Substitutions in a nanobody against the Microvirga protease inhibitor Inh

The target is the protease inhibitor Inh from Microvirga, possibly a single domain of it.

Target sequence: MTASTRTMGSLLLAAVLLGGTGSPAGAASLSELQGAWVINSAQCSDVFTKRSGRFAFRPGKRNADTSFIINGSRIQGARATCTLASEKQTADGLKAVLDCSSRMMVGALPVTFRTPGPNTIVKFDPDFPDLTATFTRCN

Starting nanobody, numbered sequentially along the chain rather than by an antibody scheme: QVQLVESGGGLVQAGGSLRLSCAASGFDLGDFSVAWYRQAPGKEREWVAAIFQDGGSTKYADSVKGRFTISRDNAKNTVYLQMNSLKPEDTAVYYCYVYLFFDYWGQGTQVTVSA

Computed backbone of the complex, before any changes:
């Protein structure tokens, strides 16, 4: 095997990509945010059941409306289902548009996130960024 | 499930006061940032005041600073907006909003300030 086929450049390229996601912007796409999420004050076992690695909402739980599950391009809330329509990584965070439906409504929902770590989502209002909601990944 | 109910609106003369309430059910309101927005006829909804989850830090729009005070009572699961020195320009439907992943709004309460 020649040294040109095992160059550290390909490994460094992989590390650069990881390093790019570790800067202030965080996650590059929703694909990095798979899993079940609760508001940081809630307990995952109070909101979800887990069977064979899959989370599902517990019926009638107090914090269900403050929680969600990301699975592929689908975002499932307790009372709404959304599908990712578009996303863009920006310097301020991940901007996404979700196509959501609920009992009687279909519509676009723009959302803006920071991802300061792999288990944390901070949703914020881009017009008033000090107003935030912080979510923790369930394991 | 999450519910937000605004109350306390009404008709008041300029210079008067009103206290709005936002009562929440289905979650503990003190764990979240809560904002008041308002919408005047023919205008877009605008932000008014916010109280943060971090133990009660607050922010206000410039048009209401010094006149409006946002507060919370965790025992009653309620956020308040004390509105003093009201002006006709404050006439609007006032909405309570909780910062969650999905948008949750109350039904609104009408405030009318006569000259």
């Amino acid at each position: 095997m020649t040294a040109s086929t095992r160059t550290m450049g390909s490994l460094l390229l992989a590390a650069v990509l990881l390093g790019g996601t570790g800067s202030p912007a965080g996650a590059a796409s929703l694909s990095e945010l798979q899993g079940a999420w609760v508001i940081n004050s809630a307990q995952c076992s109070d909101v979800f059941t887990k069977r064979s690695g899959r989370f599902a909402f517990r019926p009638g739980k107090r914090n269900a409306d403050t929680s969600f599950i990301i699975n592929g391009s689908r975002i499932q809330g307790a009372r709404a289902t959304c599908t990712l329509a578009s996303e863009k990584q920006t310097a301020d965070g991940l901007k996404a548009v979700l196509d959501c439906s609920s009992r009687m409504m279909v519509g676009a929902l723009p959302v803006t996130f920071r991802t300061p770590g792999p288990n944390t989502i901070v949703k914020f209002d881009p017009d008033f960024p000090d107003l935030t909601a912080t979510f923790t990944r369930c394991n | 499930q999450v519910q937000l109910v605004e109350s306390g609106g009404g008709l008041v003369q300029a210079g008067g006061s009103l206290r709005l309430s936002c009562a929440a059910s289905g979650f503990d309101l003190g764990d979240f940032s809560v904002a008041w927005y308002r919408q005047a006829p023919g205008k877009e909804r605008e932000w008014v005041a916010a109280i943060f989850q971090d133990g009660g830090s607050t922010k206000y729009a410039d048009s209401v600073k010094g006149r409006f005070t946002i507060s919370r009572d965790n025992a009653k699961n309620t956020v308040y907006l004390q509105m003093n020195s009201l002006k006709p320009e404050d006439t609007a439907v006032y909405y309570c909003y909780v910062y969650l992943f999905f948008d949750y709004w109350g039904q609104g309460t009408q405030v009318t300030v006569s000259a």

All structures and binding effects here were computed, not measured, and may be mistaken.

The first step was Phe101Ile in the nanobody's CDR3, where the phenylalanine lay among the target's Phe68, Ile75, Leu98, Phe113 and Phe135. Computed binding went down, and the starting design remained the current lead. Isoleucine reached only Phe68 and Phe113, and the binder's Tyr104 lost its hydrogen bond to the backbone of target Asp65. A side chain that branches so near the backbone may fit this hydrophobic pocket poorly.

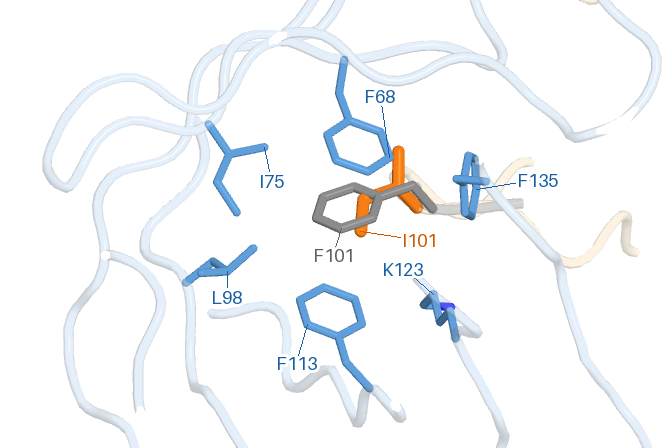
Phe101Ile by target Phe68, Ile75 and Phe113, with the old side chain in gray, the new one in orange and target residues in blue. These views use one predicted model apiece and draw its polar contacts as dashes; a bond that most other predictions lack is treated as absent in the text.

Step two, Tyr99Phe, removed the hydroxyl from a CDR3 ring that touched target Asp125, Leu131 and Thr132. The variant was predicted to bind more tightly and became the current lead. Phenylalanine kept those neighbors and added the target's Lys123, Phe124 and Ala133, while the backbone of binder Phe101 gained a hydrogen bond to Lys123. Without a polar tip to accommodate, the ring could probably settle closer to the target.

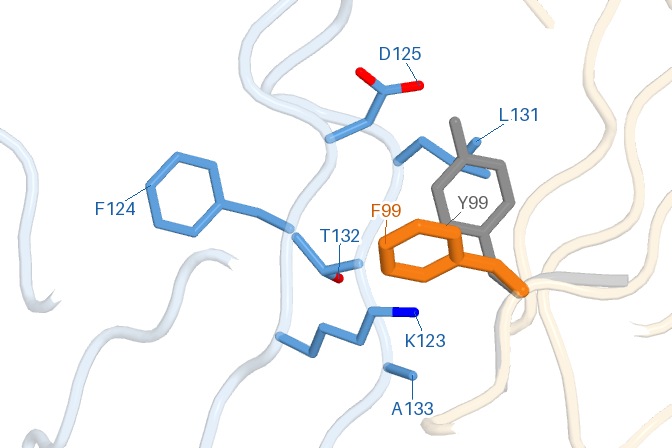
Tyr99Phe with target Lys123 to Asp125 and Leu131 to Ala133.

Step three combined Ser33Gly in CDR1 with Tyr104Trp in CDR3. The serine had grazed target Leu131 and Thr132, and the tyrosine had grazed Asp65 and Arg79. The modelled interface deteriorated, so neither was kept. Both new residues made only marginal contact, and the bond from binder Phe101 to target Lys123 disappeared. Glycine may have loosened its loop, but the pairing left the cause open.

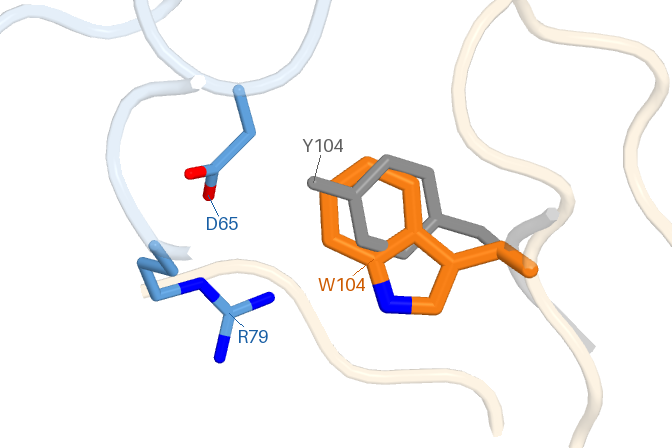
Tyr104Trp near target Asp65 and Arg79.

Next came Phe101Tyr, adding a hydroxyl to the ring that rested against target Phe68, Ile75, Leu98 and Phe135. This was expected to be a much weaker binder and was dropped. The variant could not be placed reliably on the target, so its contacts were unknown. The pocket plausibly offered neither room nor a hydrogen-bonding partner for the hydroxyl.

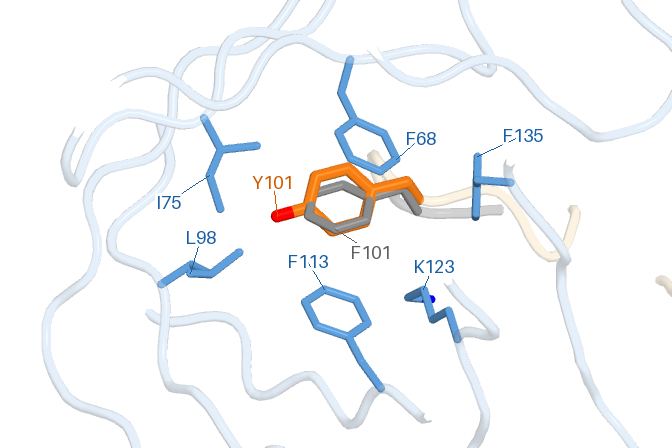
Phe101Tyr with target Phe68, Ile75, Leu98 and Phe135.

Step five, Phe101Leu, put an aliphatic side chain in place of the same pocket-filling ring. Computed binding hardly moved, and phenylalanine stayed. Leucine touched target Phe68 and Phe113 and kept the backbone bond to Lys123, while binder Ser33 gained a hydrogen bond to the backbone of target Thr132. Aromaticity thus seemed dispensable. Leucine branches farther out than isoleucine, which may explain its better showing, although the two were tested in different leads.

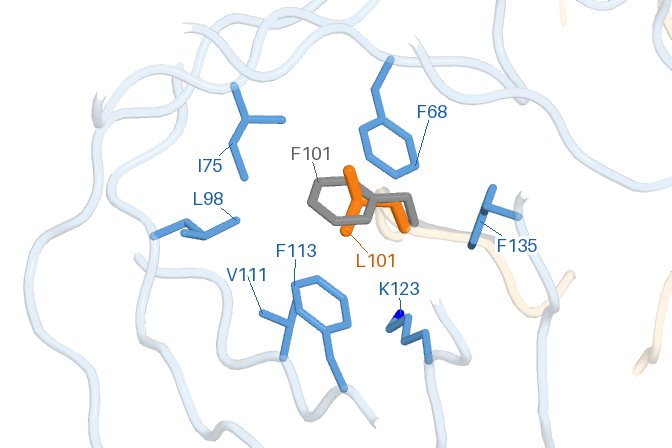
Phe101Leu with target Phe68, Phe113 and Lys123.

In step six, Phe101Thr replaced the ring beside target Phe68, Ile75, Leu98 and Phe135 with a small polar group. The design was predicted to bind more weakly and was set aside. Threonine reached only Phe68, and binder Phe27 lost contact with target Thr66, although binder Asp31 gained a hydrogen bond to target Ser41. Short, polar and branched like isoleucine, threonine probably filled the pocket badly.

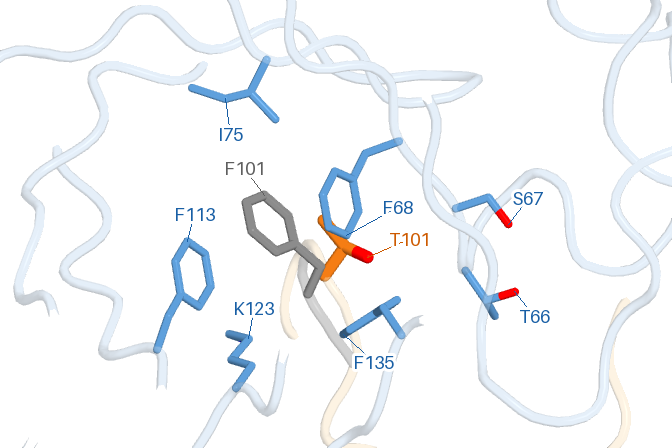
Phe101Thr with target Phe68, Ile75 and Phe135.

Step seven made the neighboring CDR3 substitutions Phe99Leu and Leu100Ala. Phe99 had lain across target Lys123 to Asp125 and Leu131 to Ala133, while Leu100 touched Thr66 and bonded through its backbone to Lys123. Computed binding went up sharply, and the pair was carried forward in the current lead. Leu99 retained all of the ring's partners except Asp125, and Ala100 gave up Thr66 but kept the backbone bond. In CDR1, Asp28 gained hydrogen bonds to target Asn63, and Asp31 gained one to target Asn40. A slimmer CDR3 may have let CDR1 seat better, though neither substitution could be credited alone.

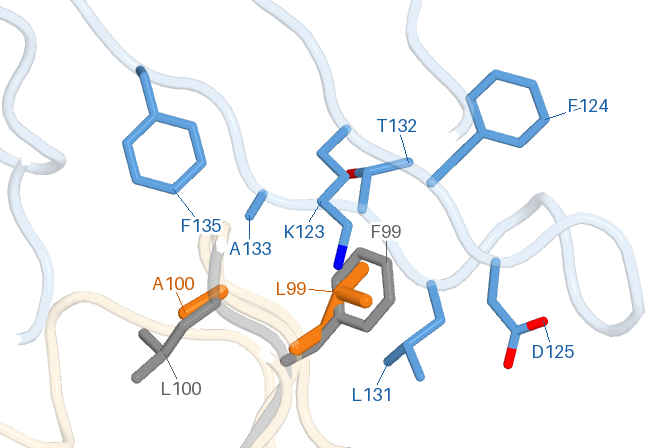
Phe99Leu and Leu100Ala with target Lys123, Phe124, Leu131 and Thr132.

Step eight was Ser33Ala, at a serine that now formed a hydrogen bond to the backbone of target Thr132. The modelled interface was about as good as before, and serine was retained. Alanine only brushed target Leu131 and Thr132, and the bonds from binder Asp31 to target Asn40 and from binder Gln53 to target Thr134 also lapsed. The serine's hydroxyl apparently contributed little.

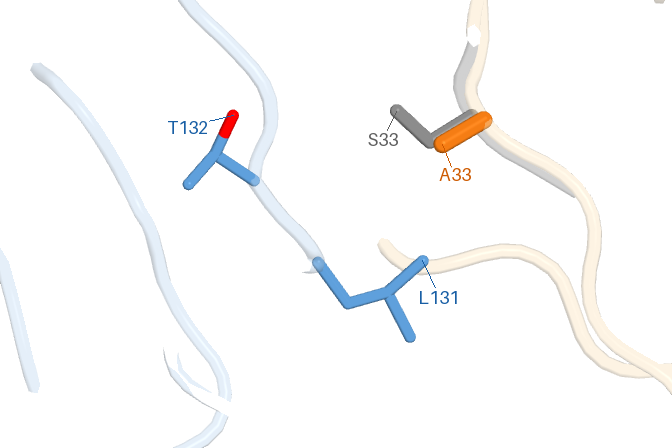
Ser33Ala beside target Leu131 and Thr132.

Step nine paired Ser33Lys with Gln53Leu in CDR2. The old residues had bonded to the target backbone at Thr132 and Thr134, respectively. A far weaker binder was predicted, and both were discarded. Lysine touched target Leu131 and formed hydrogen bonds with Thr132 and the Asp130 backbone, but leucine found no lasting partner, and binder Phe52 came away from Leu131. Crowding by the long lysine may have outweighed its new bonds, though the leucine could also have contributed.

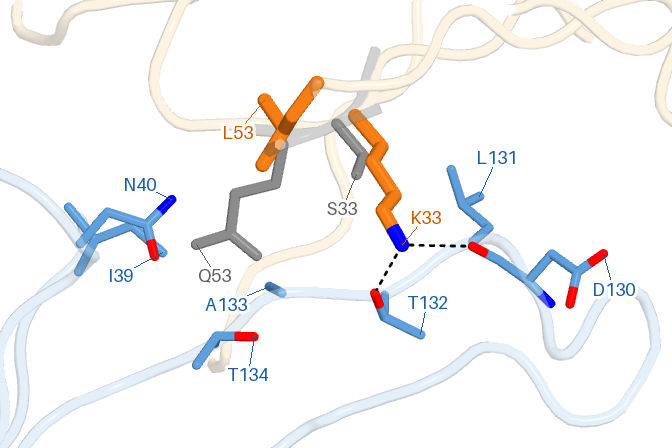
Ser33Lys and Gln53Leu with target Asp130 to Thr134.

Step ten introduced Phe102Leu and Asp103Thr in CDR3. The ring had rested on target Cys82 and Leu109, and the aspartate had formed a salt bridge with Lys123. Computed binding fell steeply, leaving the current lead in place. Both replacements made only glancing contact. New hydrogen bonds to target Asp65 and Asp125 appeared elsewhere, while the binder's Gln1, Val2 and Gly26 lost interactions. Giving up a hydrophobic contact and a charge pair together was the likely cost.

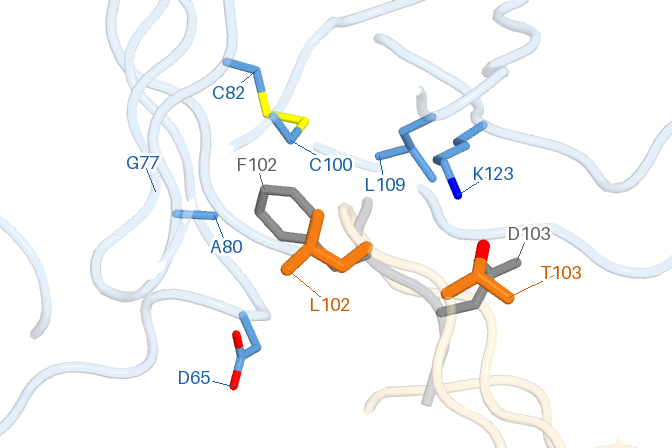
Phe102Leu and Asp103Thr with target Cys82, Leu109 and Lys123.

Step eleven tried Ser33Gly alone, removing the side chain bonded to the backbone of target Thr132. The modelled interface deteriorated, and serine stayed. Glycine skimmed target Leu131 and Thr132, and the binder's Asp28 and Asp31 lost their hydrogen bonds to target Asn63 and Asn40. Since alanine had been tolerated, added flexibility in CDR1 was a likelier cause than the missing hydroxyl.

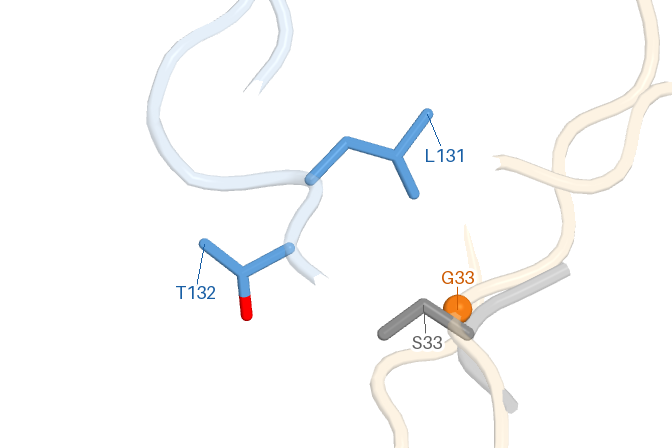
Ser33Gly beside target Leu131 and Thr132.

Step twelve, Gly26Ala, altered a CDR1 residue whose backbone bonded to that of target Asn63. Predicted binding was essentially unchanged, so the substitution was not adopted. Alanine preserved the bond, and nearby interactions were traded: binder Gln3, for example, gained a hydrogen bond to target Asp65 as binder Val2 lost one. A contact made through the backbone presumably had little need of a particular side chain.

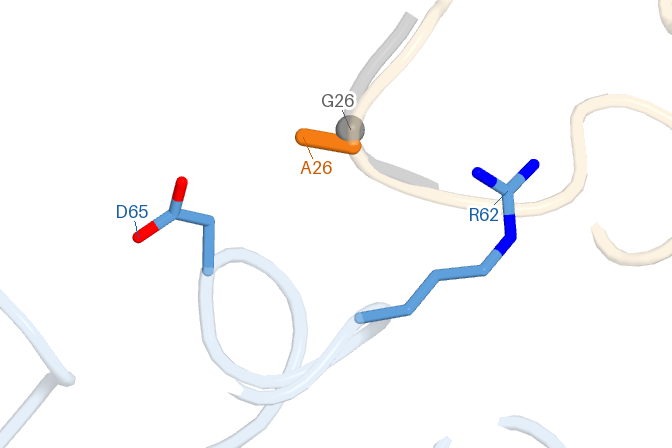
Gly26Ala near target Arg62 and Asp65.

Step thirteen joined Gly26Thr to Asp31Lys, both in CDR1. Glycine had supplied the backbone bond to target Asn63, while aspartate touched Ile39 and formed hydrogen bonds with Asn40 and Gln43. This design was predicted to bind much more weakly and was rejected. Threonine merely grazed target Arg79, lysine held no consistent contact, and the binder's Gln1 and Val2 lost interactions. Lysine cannot accept hydrogen bonds as aspartate does, which may have mattered, as may threonine's branching.

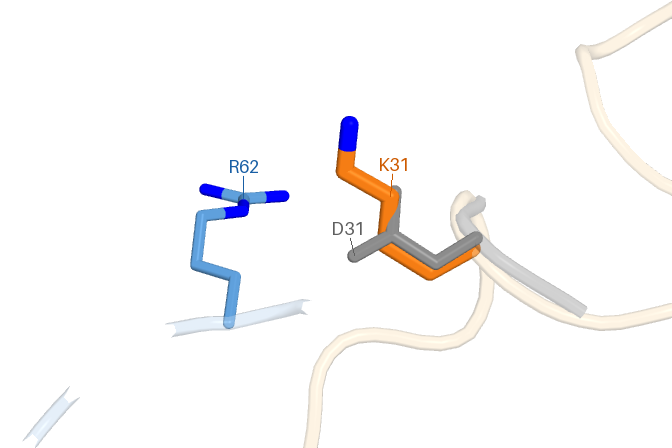
Asp31Lys near target Arg62, with the old binder laid onto the new pose.

Step fourteen made Phe32Ile in CDR1 and Leu99Val in CDR3. Phe32 had touched target Ile39 and Thr66, and Leu99 had spanned Lys123, Phe124 and Leu131 to Ala133. Computed binding went down markedly, and neither was kept. Isoleucine retained only Ile39, valine only Leu131 and Thr132, and binder Asp31 lost its hydrogen bonds to target Asn40 and Gln43. One or both side chains were probably too short to cover their patches.

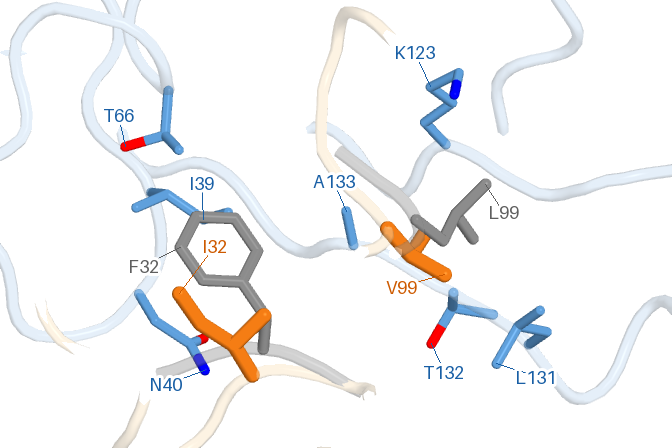
Leu99Val and Phe32Ile with target Ile39, Thr66, Lys123 and Leu131.

Step fifteen tested Asp28Ala with Tyr104Phe. The aspartate had made a salt bridge with target Arg62 and hydrogen bonds with Asn63, and the tyrosine had bonded to the Asp65 backbone. The variant was expected to bind about equally well, and the current lead stood. Alanine kept the backbone bond to Asn63, while phenylalanine lay against target Asp65 and Thr66. The lost polar interactions may have been worth little in competition with water, or the new packing may have offset them.

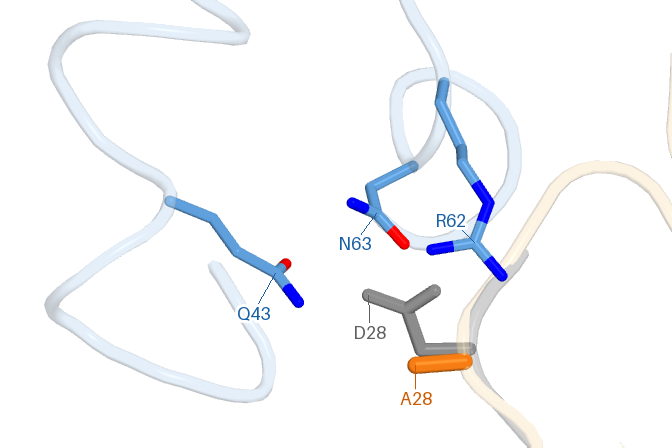
Asp28Ala near target Gln43, Arg62 and Asn63.

In step sixteen, Ser33Tyr put a large ring in place of the serine bonded to the backbone of target Thr132. The modelled interface deteriorated badly, and the substitution was dropped. Tyrosine touched target Leu131, but the Thr132 bond went, along with those from binder Asp28 and Asp31 to target Asn63 and Asn40. Its bulk probably pushed CDR1 out of position.

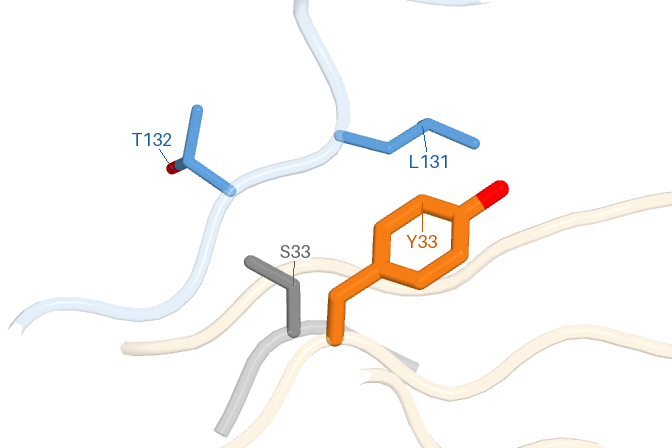
Ser33Tyr beside target Leu131 and Thr132.

Step seventeen combined Gly26Trp and Gln53Asn, at residues bonded to the target backbone at Asn63 and Thr134, respectively. Computed binding stayed roughly level, and the pair was not taken up. Tryptophan kept the Asn63 bond, asparagine had no stable partner, and binder Ser33 lost its bond to target Thr132. Position 26 apparently had room for bulk, and the Gln53 bond seemed expendable.

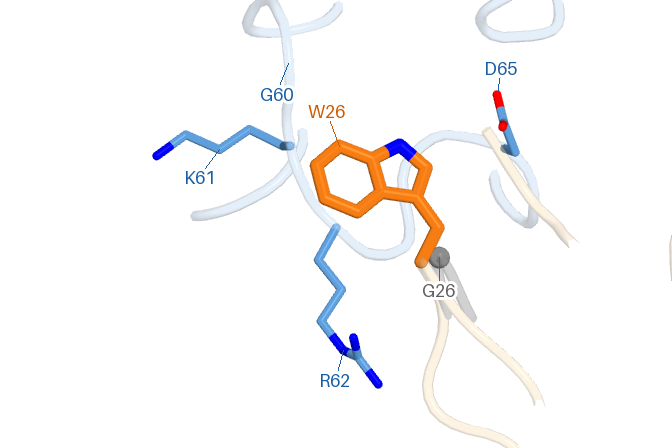
Gly26Trp near target Gly60 to Arg62 and Asp65.

Step eighteen brought together Gly26Arg and Phe32Ser. The glycine had bonded to the backbone of target Asn63, and the ring had rested on Ile39 and Thr66. The result was expected to be a far weaker binder, and both were discarded. Arginine bonded to the backbone of target Gly60 instead, serine made only faint contact, and binder Asp31 exchanged its bonds to target Asn40 and Gln43 for one to Ser41. Losing the ring probably unsettled CDR1, though a positive charge near target Lys61 and Arg62 may also have hurt.

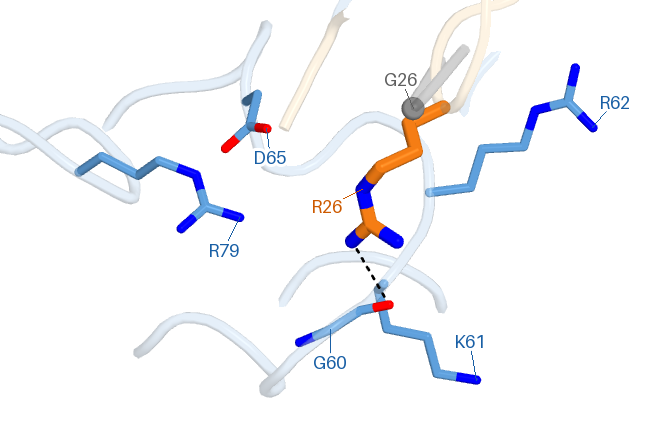
Gly26Arg near target Gly60, Lys61 and Arg62.

The best design overall came from step seven. It differed from the start by Tyr99Leu and Leu100Ala and was predicted to bind much more tightly, with a confidently modelled interface.

Final sequence: QVQLVESGGGLVQAGGSLRLSCAASGFDLGDFSVAWYRQAPGKEREWVAAIFQDGGSTKYADSVKGRFTISRDNAKNTVYLQMNSLKPEDTAVYYCYVLAFFDYWGQGTQVTVSA

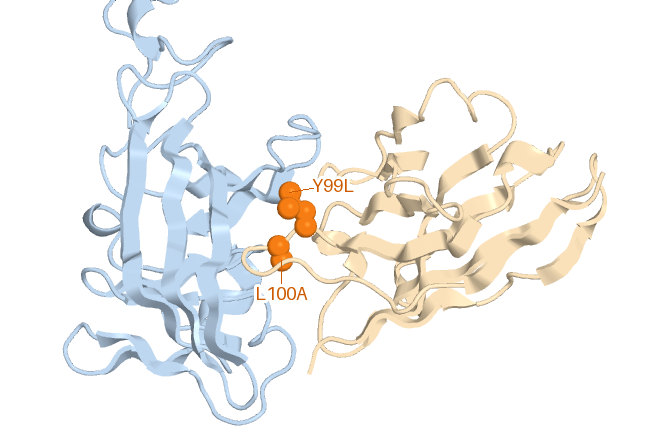
The whole final complex, with the target in pale blue, the binder in pale orange and the side chains that differ from the start as orange spheres.

Against this target, the predictions favored an interface built around a hydrophobic CDR3. They preferred phenylalanine or leucine at binder position 101, in the pocket around target Phe68, and leucine at 99, across target Phe124 and Leu131, paired with a small alanine at 100. They also supported keeping Phe102 against target Cys82 and Leu109 and Asp103 opposite target Lys123, although these were only changed together.

In CDR1, the predictions favored serine or alanine at 33 and, on the evidence of paired substitutions, Phe32 by target Ile39 and Thr66 and Asp31 by target Asn40 and Gln43. Binder positions 26, 28, 53 and 104 each accepted some change without gain. The binder's Trp47, Phe52 and Lys59 contacted the target loop bearing Phe128, Asp130 and Leu131, but were never varied. The predictions argued against hydroxyl groups or branching near the backbone at 99 and 101, glycine or bulky residues at 33, and probably any shrinking of the rings at 32 and 102.